# Fitting a nanobody to a FeoA-like domain

An arginine on a loop between strands marks the binding site on this target, a ferrous iron transporter FeoA-like domain-containing protein from unclassified Candidatus Omnitrophota. Every structure here is computed, and every verdict on binding comes from a prediction, not a measurement.

Target: MKKISLVQMKANQRGKIFEIASGSALVARLMSMGIYKGREITKLSHFALRGPVTLKVGRTVMALGHGMASKIIVEIE

Starting nanobody: QVQLVESGGGLVQAGGSLRLSCAASRSIASFLMMGWYRQAPGKQRELVADIYFTDFIDYADSVKGRFTIARDNAKNTAYLQMNSLKPEDTAVYYCNAQIGLGGPDQLWGQGTQVTVSS

In silico complex, binder last:
């Protein structure tokens, strides 16, 4: 088991949210989008040059900016 | 305004095959996800298969190995090939899609009946 940031995940890699390393405002915003500790997610893509990350949460595709994505720590196998 | 129209349902013997189509009223190249749900009488609607804009595919365990989802951007259509059909697959099958970011943006077709006799 290995912990990496969401930006470090490979395309189509599954993982489980381990930690959101940020202040309470960002944590609350992410939670309202369904992104919280223990939630399973799949990284779909990461646009080049520090672009946004797209991920699957449940059936829903979401996009997070690079800065926000870099603060999300994911546990992968 | 985008519309989804399902076709290809019908009556089939157990062990048989059907191919469902979901035609969109515009280009599907920009769709983030297209997929299929099904609902049998008295049961909750359940996921069957999704295909994402990166070609990542997710199947329900109950259909894995028997059903194949695909899309054809030239025809603005998603397909569900259903092989080795069982009576338990009997349901109304609904196509759906997510077009936009920012949370669920689910479009639904009207459904097509699939009936599998023993």
């Amino acid at each position: 088991m290995k912990k990496i940031s969401l930006v470090q995940m490979k395309a189509n890699q599954r993982g489980k949210i381990f930690e959101i390393a940020s202040g309470s405002a960002l944590v609350a915003r992410l939670m309202s989008m369904g992104i919280y500790k223990g939630r399973e997610i799949t990284k779909l893509s990461h646009f080049a040059l520090r672009g946004p990350v797209t991920l699957k949460v449940g059936r829903t595709v979401m996009a997070l900016g690079h800065g926000m994505a870099s603060k999300i720590i994911v546990e992968i196998e | 305004q985008v519309q989804l129209v399902e076709s290809g349902g019908g009556l089939v013997q157990a062990g048989g095959s059907l191919r469902l189509s979901c035609a969109a009223s515009r280009s599907i190249a920009s769709f983030l996800m297209m997929g299929w749900y099904r609902q049998a009488p008295g049961k909750q609607r359940e996921l069957v298969a999704d295909i994402y804009f990166t070609d990542f595919i997710d199947y329900a365990d109950s259909v894995k190995g028997r059903f194949t989802i695909a899309r054809d951007n030239a025809k603005n259509t998603a397909y569900l090939q259903m092989n080795s059909l069982k009576p338990e697959d009997t349901a109304v099958y609904y196509c759906n899609a997510q077009i936009g970011l920012g949370g669920p943006d689910q479009l639904w077709g009207q459904g097509t009946q699939v009936t599998v006799s023993s």

Numbering runs sequentially along each chain, without an antibody scheme. That arginine, target R59, initially forms a salt bridge with binder D50 and hydrogen bonds with binder Y37 and N96. The nanobody's CDR2 lies against target N12, T42, L44 and K56, while CDR3 covers target V61 through A63. Each variant is built from the working design, the best so far, and all mutations are in the binder.

## 1. F56→L

With F56→L, the nanobody is predicted to bind more readily. The CDR2 phenylalanine rests against target N12, T42, L44 and K56. Leucine keeps the N12 and T42 contacts, and the backbone of binder T54 gains a hydrogen bond to target N12. A smaller hydrophobic side chain may let the loop settle better. The mutation is kept.

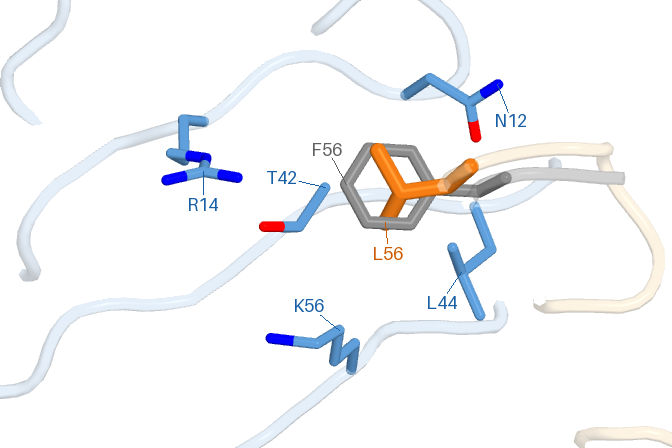
F56→L, with the old side chain gray, the new one orange, and target N12, R14, T42, L44 and K56 blue. The close-ups each come from a single predicted structure, whose polar contacts are dashed; the text goes by what most predictions agree on, which may be fewer bonds.

## 2. L56→N

Against the working design, L56→N is predicted to give a far poorer binder. Leucine touches target N12 and T42, whereas the asparagine variant cannot be placed reliably. Since the side chains are similar in size, the loss of hydrophobic character is the likely cause. Leucine stays.

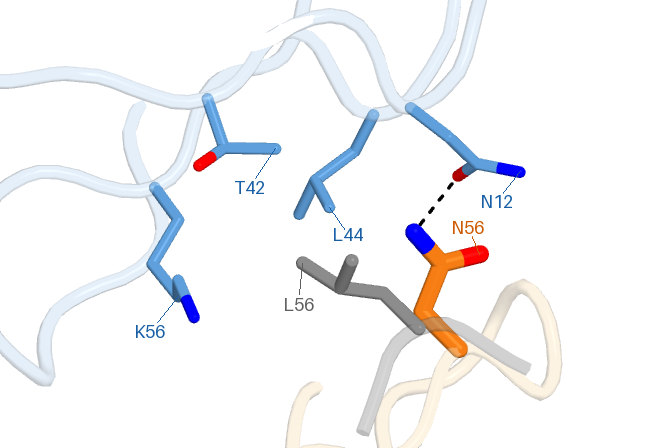
L56→N beside target N12, T42, L44 and K56.

## 3. D58→E + L101→F

There is reason to expect that D58→E + L101→F leaves binding about the same. In CDR3, phenylalanine adds target T54 to leucine's contacts with target V61, M62 and A63. In CDR2, glutamate keeps the salt bridge to target K56 but loses the one to R14, and binder L56 leaves target T42. Gains and losses may cancel, and the pair is set aside.

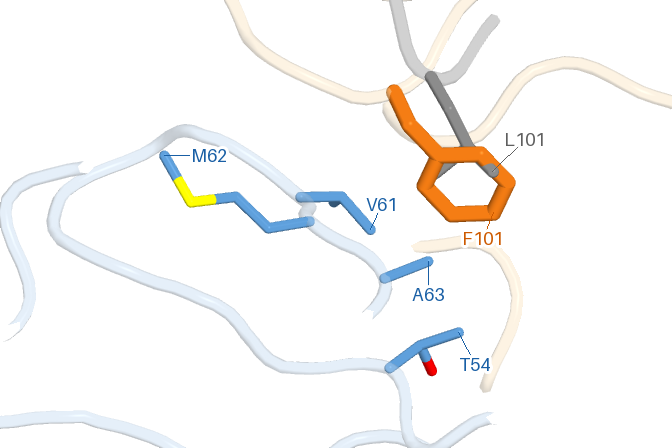
L101→F beside target T54, V61, M62 and A63.

## 4. Y52→H + D58→N

Carrying Y52→H + D58→N, the nanobody is expected to bind much less readily. Binder Y52 lies against target K56 and V61 and hydrogen-bonds to the R59 backbone, while binder D58 pairs with target R14 and K56. The variant has no dependable pose. Shrinking the ring or removing the charge could each undermine CDR2, and neither change is kept.

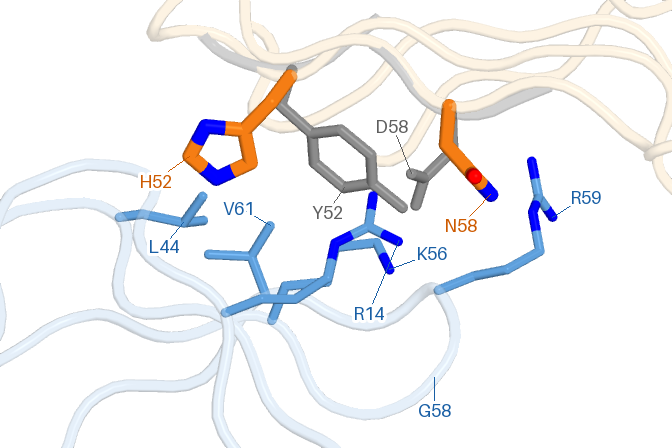
Y52→H + D58→N laid onto the earlier pose, near target R14, K56, R59 and V61.

## 5. P104→A + Q106→E

Compared with the working design, P104→A + Q106→E yields a better predicted binder. Proline touches target T60, but neither new CDR3 residue makes a lasting contact. Binder Q98 shifts its hydrogen bond from the backbone of target V61 to that of R59. These contacts do not explain the gain, although added negative charge may suit this basic site. Both mutations are carried forward.

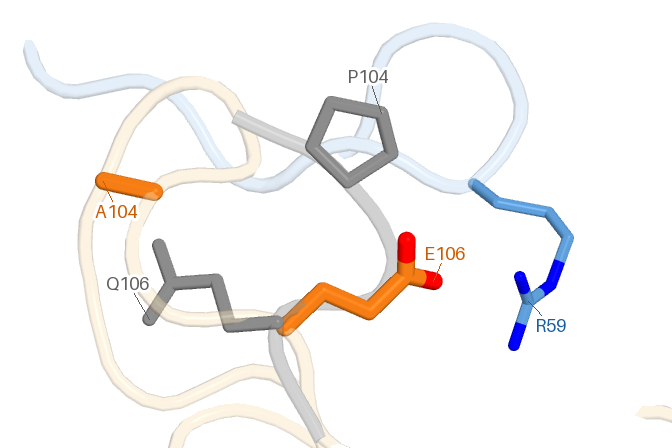
P104→A + Q106→E near target R59, with the old binder laid onto the new pose.

## 6. M33→I + F53→S

The expectation is that M33→I + F53→S makes binding weaker. In CDR1, isoleucine presses against target R59 and V61, where methionine only grazes R59. In CDR2, however, serine gives up phenylalanine's contacts with target L44 and S45, and binder Y52 loses its hydrogen bond to the target backbone. Uncovering the hydrophobic target L44 may outweigh the new packing. Both mutations are dropped.

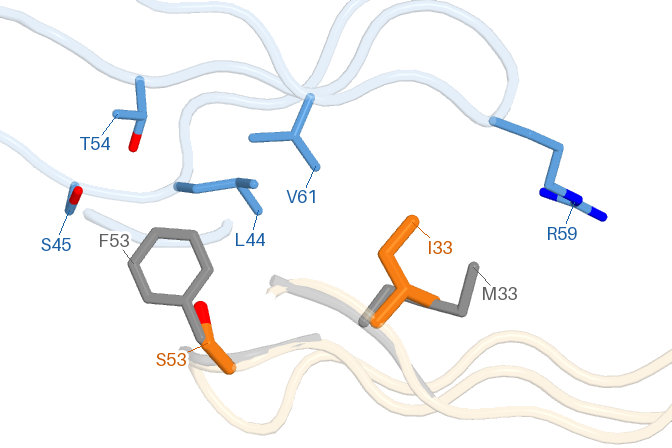
M33→I + F53→S beside target L44, S45, R59 and V61.

## 7. M33→L + L101→F + D105→N

With M33→L + L101→F + D105→N, the modelled nanobody binds more readily. Binder L33 brushes target V61 as well as R59, and position 105 still makes no steady contact. Binder F101 again reaches target T54 while covering V61 through A63. The broader ring is a plausible contributor, but no variant isolates it. All three join the working design.

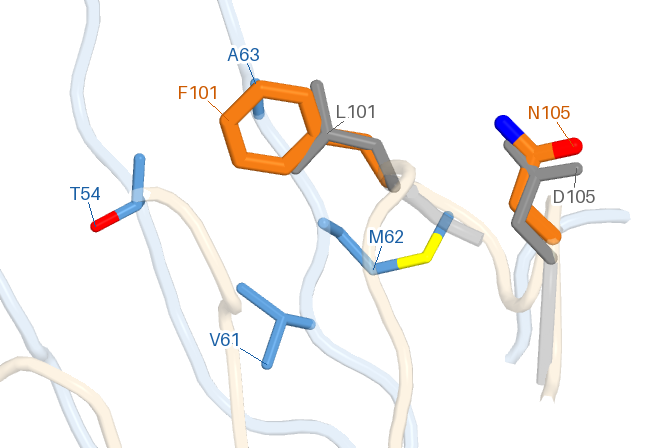
L101→F + D105→N with target T54, V61, M62 and A63.

## 8. D50→Q + Y52→W

Relative to the working design, D50→Q + Y52→W is predicted to leave a much poorer binder. No reliable pose emerges. Neutral glutamine cannot reproduce aspartate's salt bridge to target R59, and tryptophan may be too bulky for tyrosine's place against target K56 and V61. The pair is discarded.

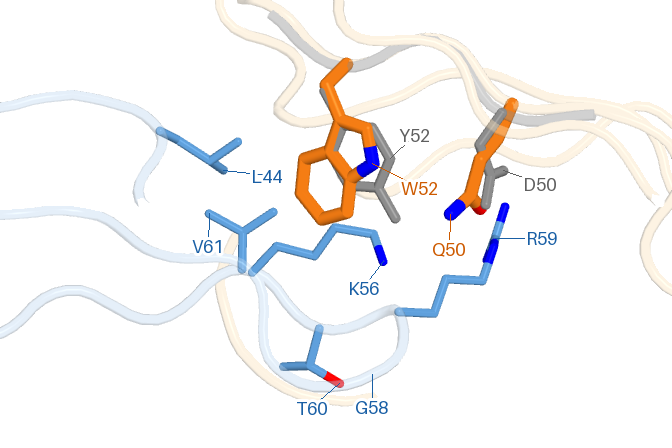
D50→Q + Y52→W laid onto the earlier pose, near target K56, R59 and V61.

## 9. G35→R

There is reason to expect that G35→R makes binding far weaker. This CDR1 glycine lies just within reach of target R59. The new arginine contacts R59 and hydrogen-bonds to its backbone, but binder D50 loses its salt bridge. A bulky positive group probably disrupts the pocket that receives the target's arginine, a cost the new contacts fail to repay. Glycine stays.

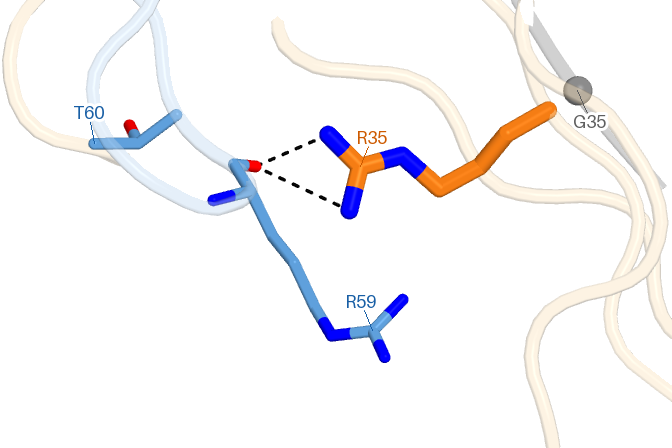
G35→R beside target R59 and T60.

## 10. L56→F + N96→S + G103→L

Bearing L56→F + N96→S + G103→L, the nanobody is predicted to bind far less readily. In CDR3, serine preserves the hydrogen bond to target R59, and leucine rests on target T60, which glycine only skims. Binder F56 regains target K56, but the backbone bond from binder T54 to target N12 disappears. This mirrors variant 1, suggesting that phenylalanine bears part of the cost. None is kept.

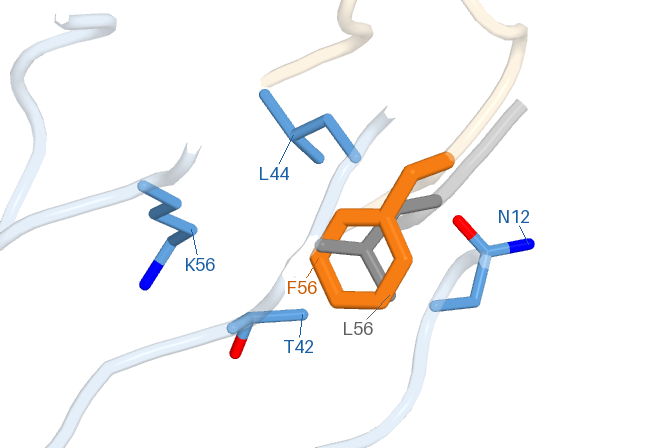
L56→F beside target N12, T42, L44 and K56.

## 11. T54→I + G102→D

Against the working design, T54→I + G102→D gives a far poorer predicted binder. In CDR3, aspartate retains glycine's backbone bond with target V61 and adds contacts with target M62 and A63. In CDR2, isoleucine still touches target L44 but loses threonine's hydrogen bonds to target N12, and binder L56 leaves target N12, T42 and L44. Loosening CDR2 may outweigh the CDR3 gains. The working design stands.

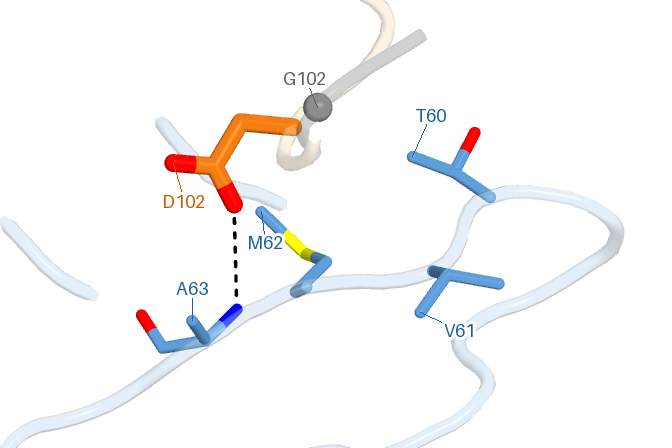
G102→D beside target T60, V61, M62 and A63.

## 12. L32→P + G102→V

L32→P + G102→V is expected to make binding much weaker. Proline keeps leucine's CDR1 contact with target V61, but valine loses glycine's backbone bond to that residue. CDR2 also sheds contacts with target N12, T42 and L44. Proline and branched valine both restrict the backbone, so either might distort its loop. Both are dropped.

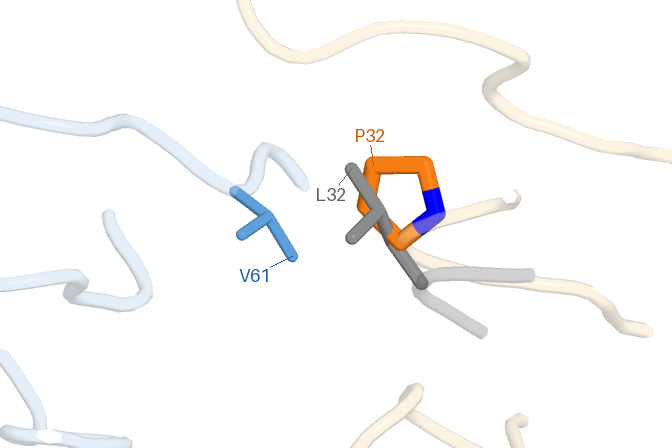
L32→P beside target V61.

## 13. L33→D + Y52→E

With L33→D + Y52→E, the nanobody is computed to bind much less readily. Leucine's light touch on target R59 and V61 and tyrosine's packing against target K56 and V61 give way to an uncertain pose. Despite the nearby positive charges, acids are probably poor cover for the nonpolar valine. Neither is retained.

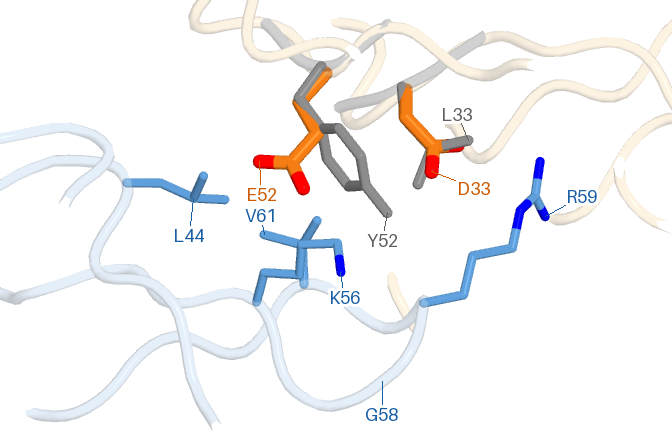
L33→D + Y52→E laid onto the earlier pose, near target K56, R59 and V61.

## 14. D50→R + Y52→N + F101→L

Beside the working design, D50→R + Y52→N + F101→L is predicted to be a far poorer binder. Without a trustworthy pose, the cause must be inferred. Arginine would repel target R59 where aspartate attracts it, and the other mutations remove aromatic rings that cover target V61. All three are rejected.

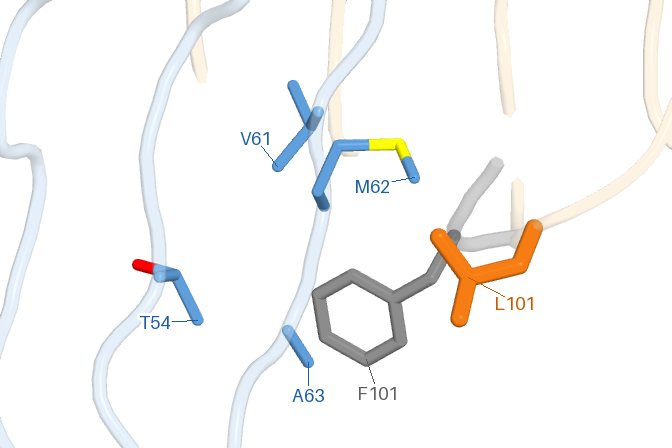
F101→L laid onto the earlier pose, near target T54, V61, M62 and A63.

## 15. G35→E + T54→M

There is reason to expect that G35→E + T54→M weakens binding greatly. The variant cannot be positioned with confidence. Glutamate may crowd target R59 despite its complementary charge, while methionine lacks the hydroxyl that threonine offers target N12. Either could be responsible, and neither is kept.

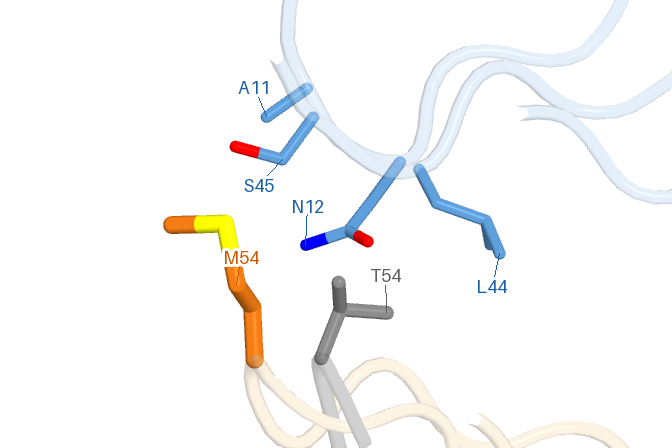
T54→M beside target A11, N12, L44 and S45.

## 16. D58→E + G102→F

Carrying D58→E + G102→F, the nanobody is predicted to bind more readily. Aspartate at this stage pairs only with target K56, whereas the longer glutamate reaches both R14 and K56. Phenylalanine preserves glycine's backbone bond with target V61 and adds packing against target M33 and M62, whose flexible nonpolar side chains suit a ring. Both changes may help, though glutamate misses target R14 in variant 3. Both are kept.

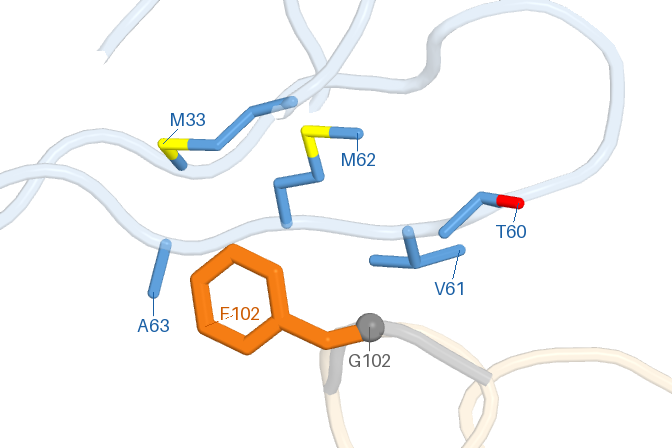
G102→F beside target M33, T60, V61, M62 and A63.

## What the target asks of a binder

Variant 16 is the best design overall. Its predicted binding is far better than the starting nanobody's, with moderate confidence in the modelled interface.

Final nanobody: QVQLVESGGGLVQAGGSLRLSCAASRSIASFLLMGWYRQAPGKQRELVADIYFTDLIEYADSVKGRFTIARDNAKNTAYLQMNSLKPEDTAVYYCNAQIGFFGANELWGQGTQVTVSS

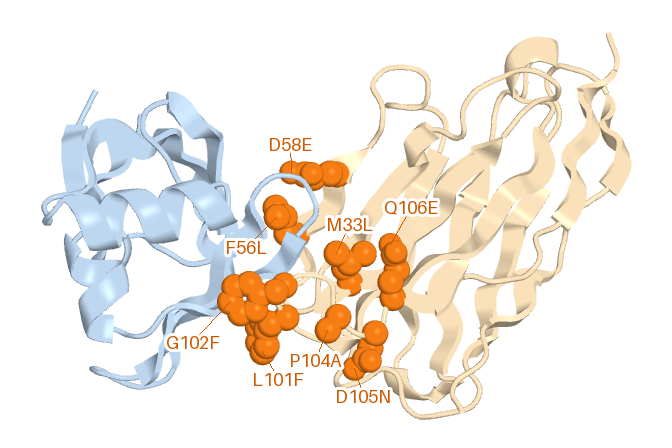
The final complex, with the target pale blue, the binder pale orange and side chains that differ from the start as orange spheres.

The predictions favor an acidic, uncrowded pocket for target R59. Binder D50 supplies a salt bridge, joined by E106 in the final model, while binder N96 adds a hydrogen bond, Y37 and L47 provide walls, and G35 appears to leave room.

In CDR2, they favor tyrosine at 52, hydrophobic bulk at 53, threonine at 54 to bond with target N12, leucine at 56, and an acid at 58 facing target R14 and K56. In CDR3, the favored design has aromatic rings at 101 and 102 over target M33, V61 and M62, with a backbone bond to V61. Only binder positions 35 and 56 are tested alone, so the other preferences are less certain.

The predictions argue against arginine at binder position 35, asparagine or phenylalanine at 56, and combinations that remove the acid at 50, replace Y52 or break the hydrogen bonds to target N12.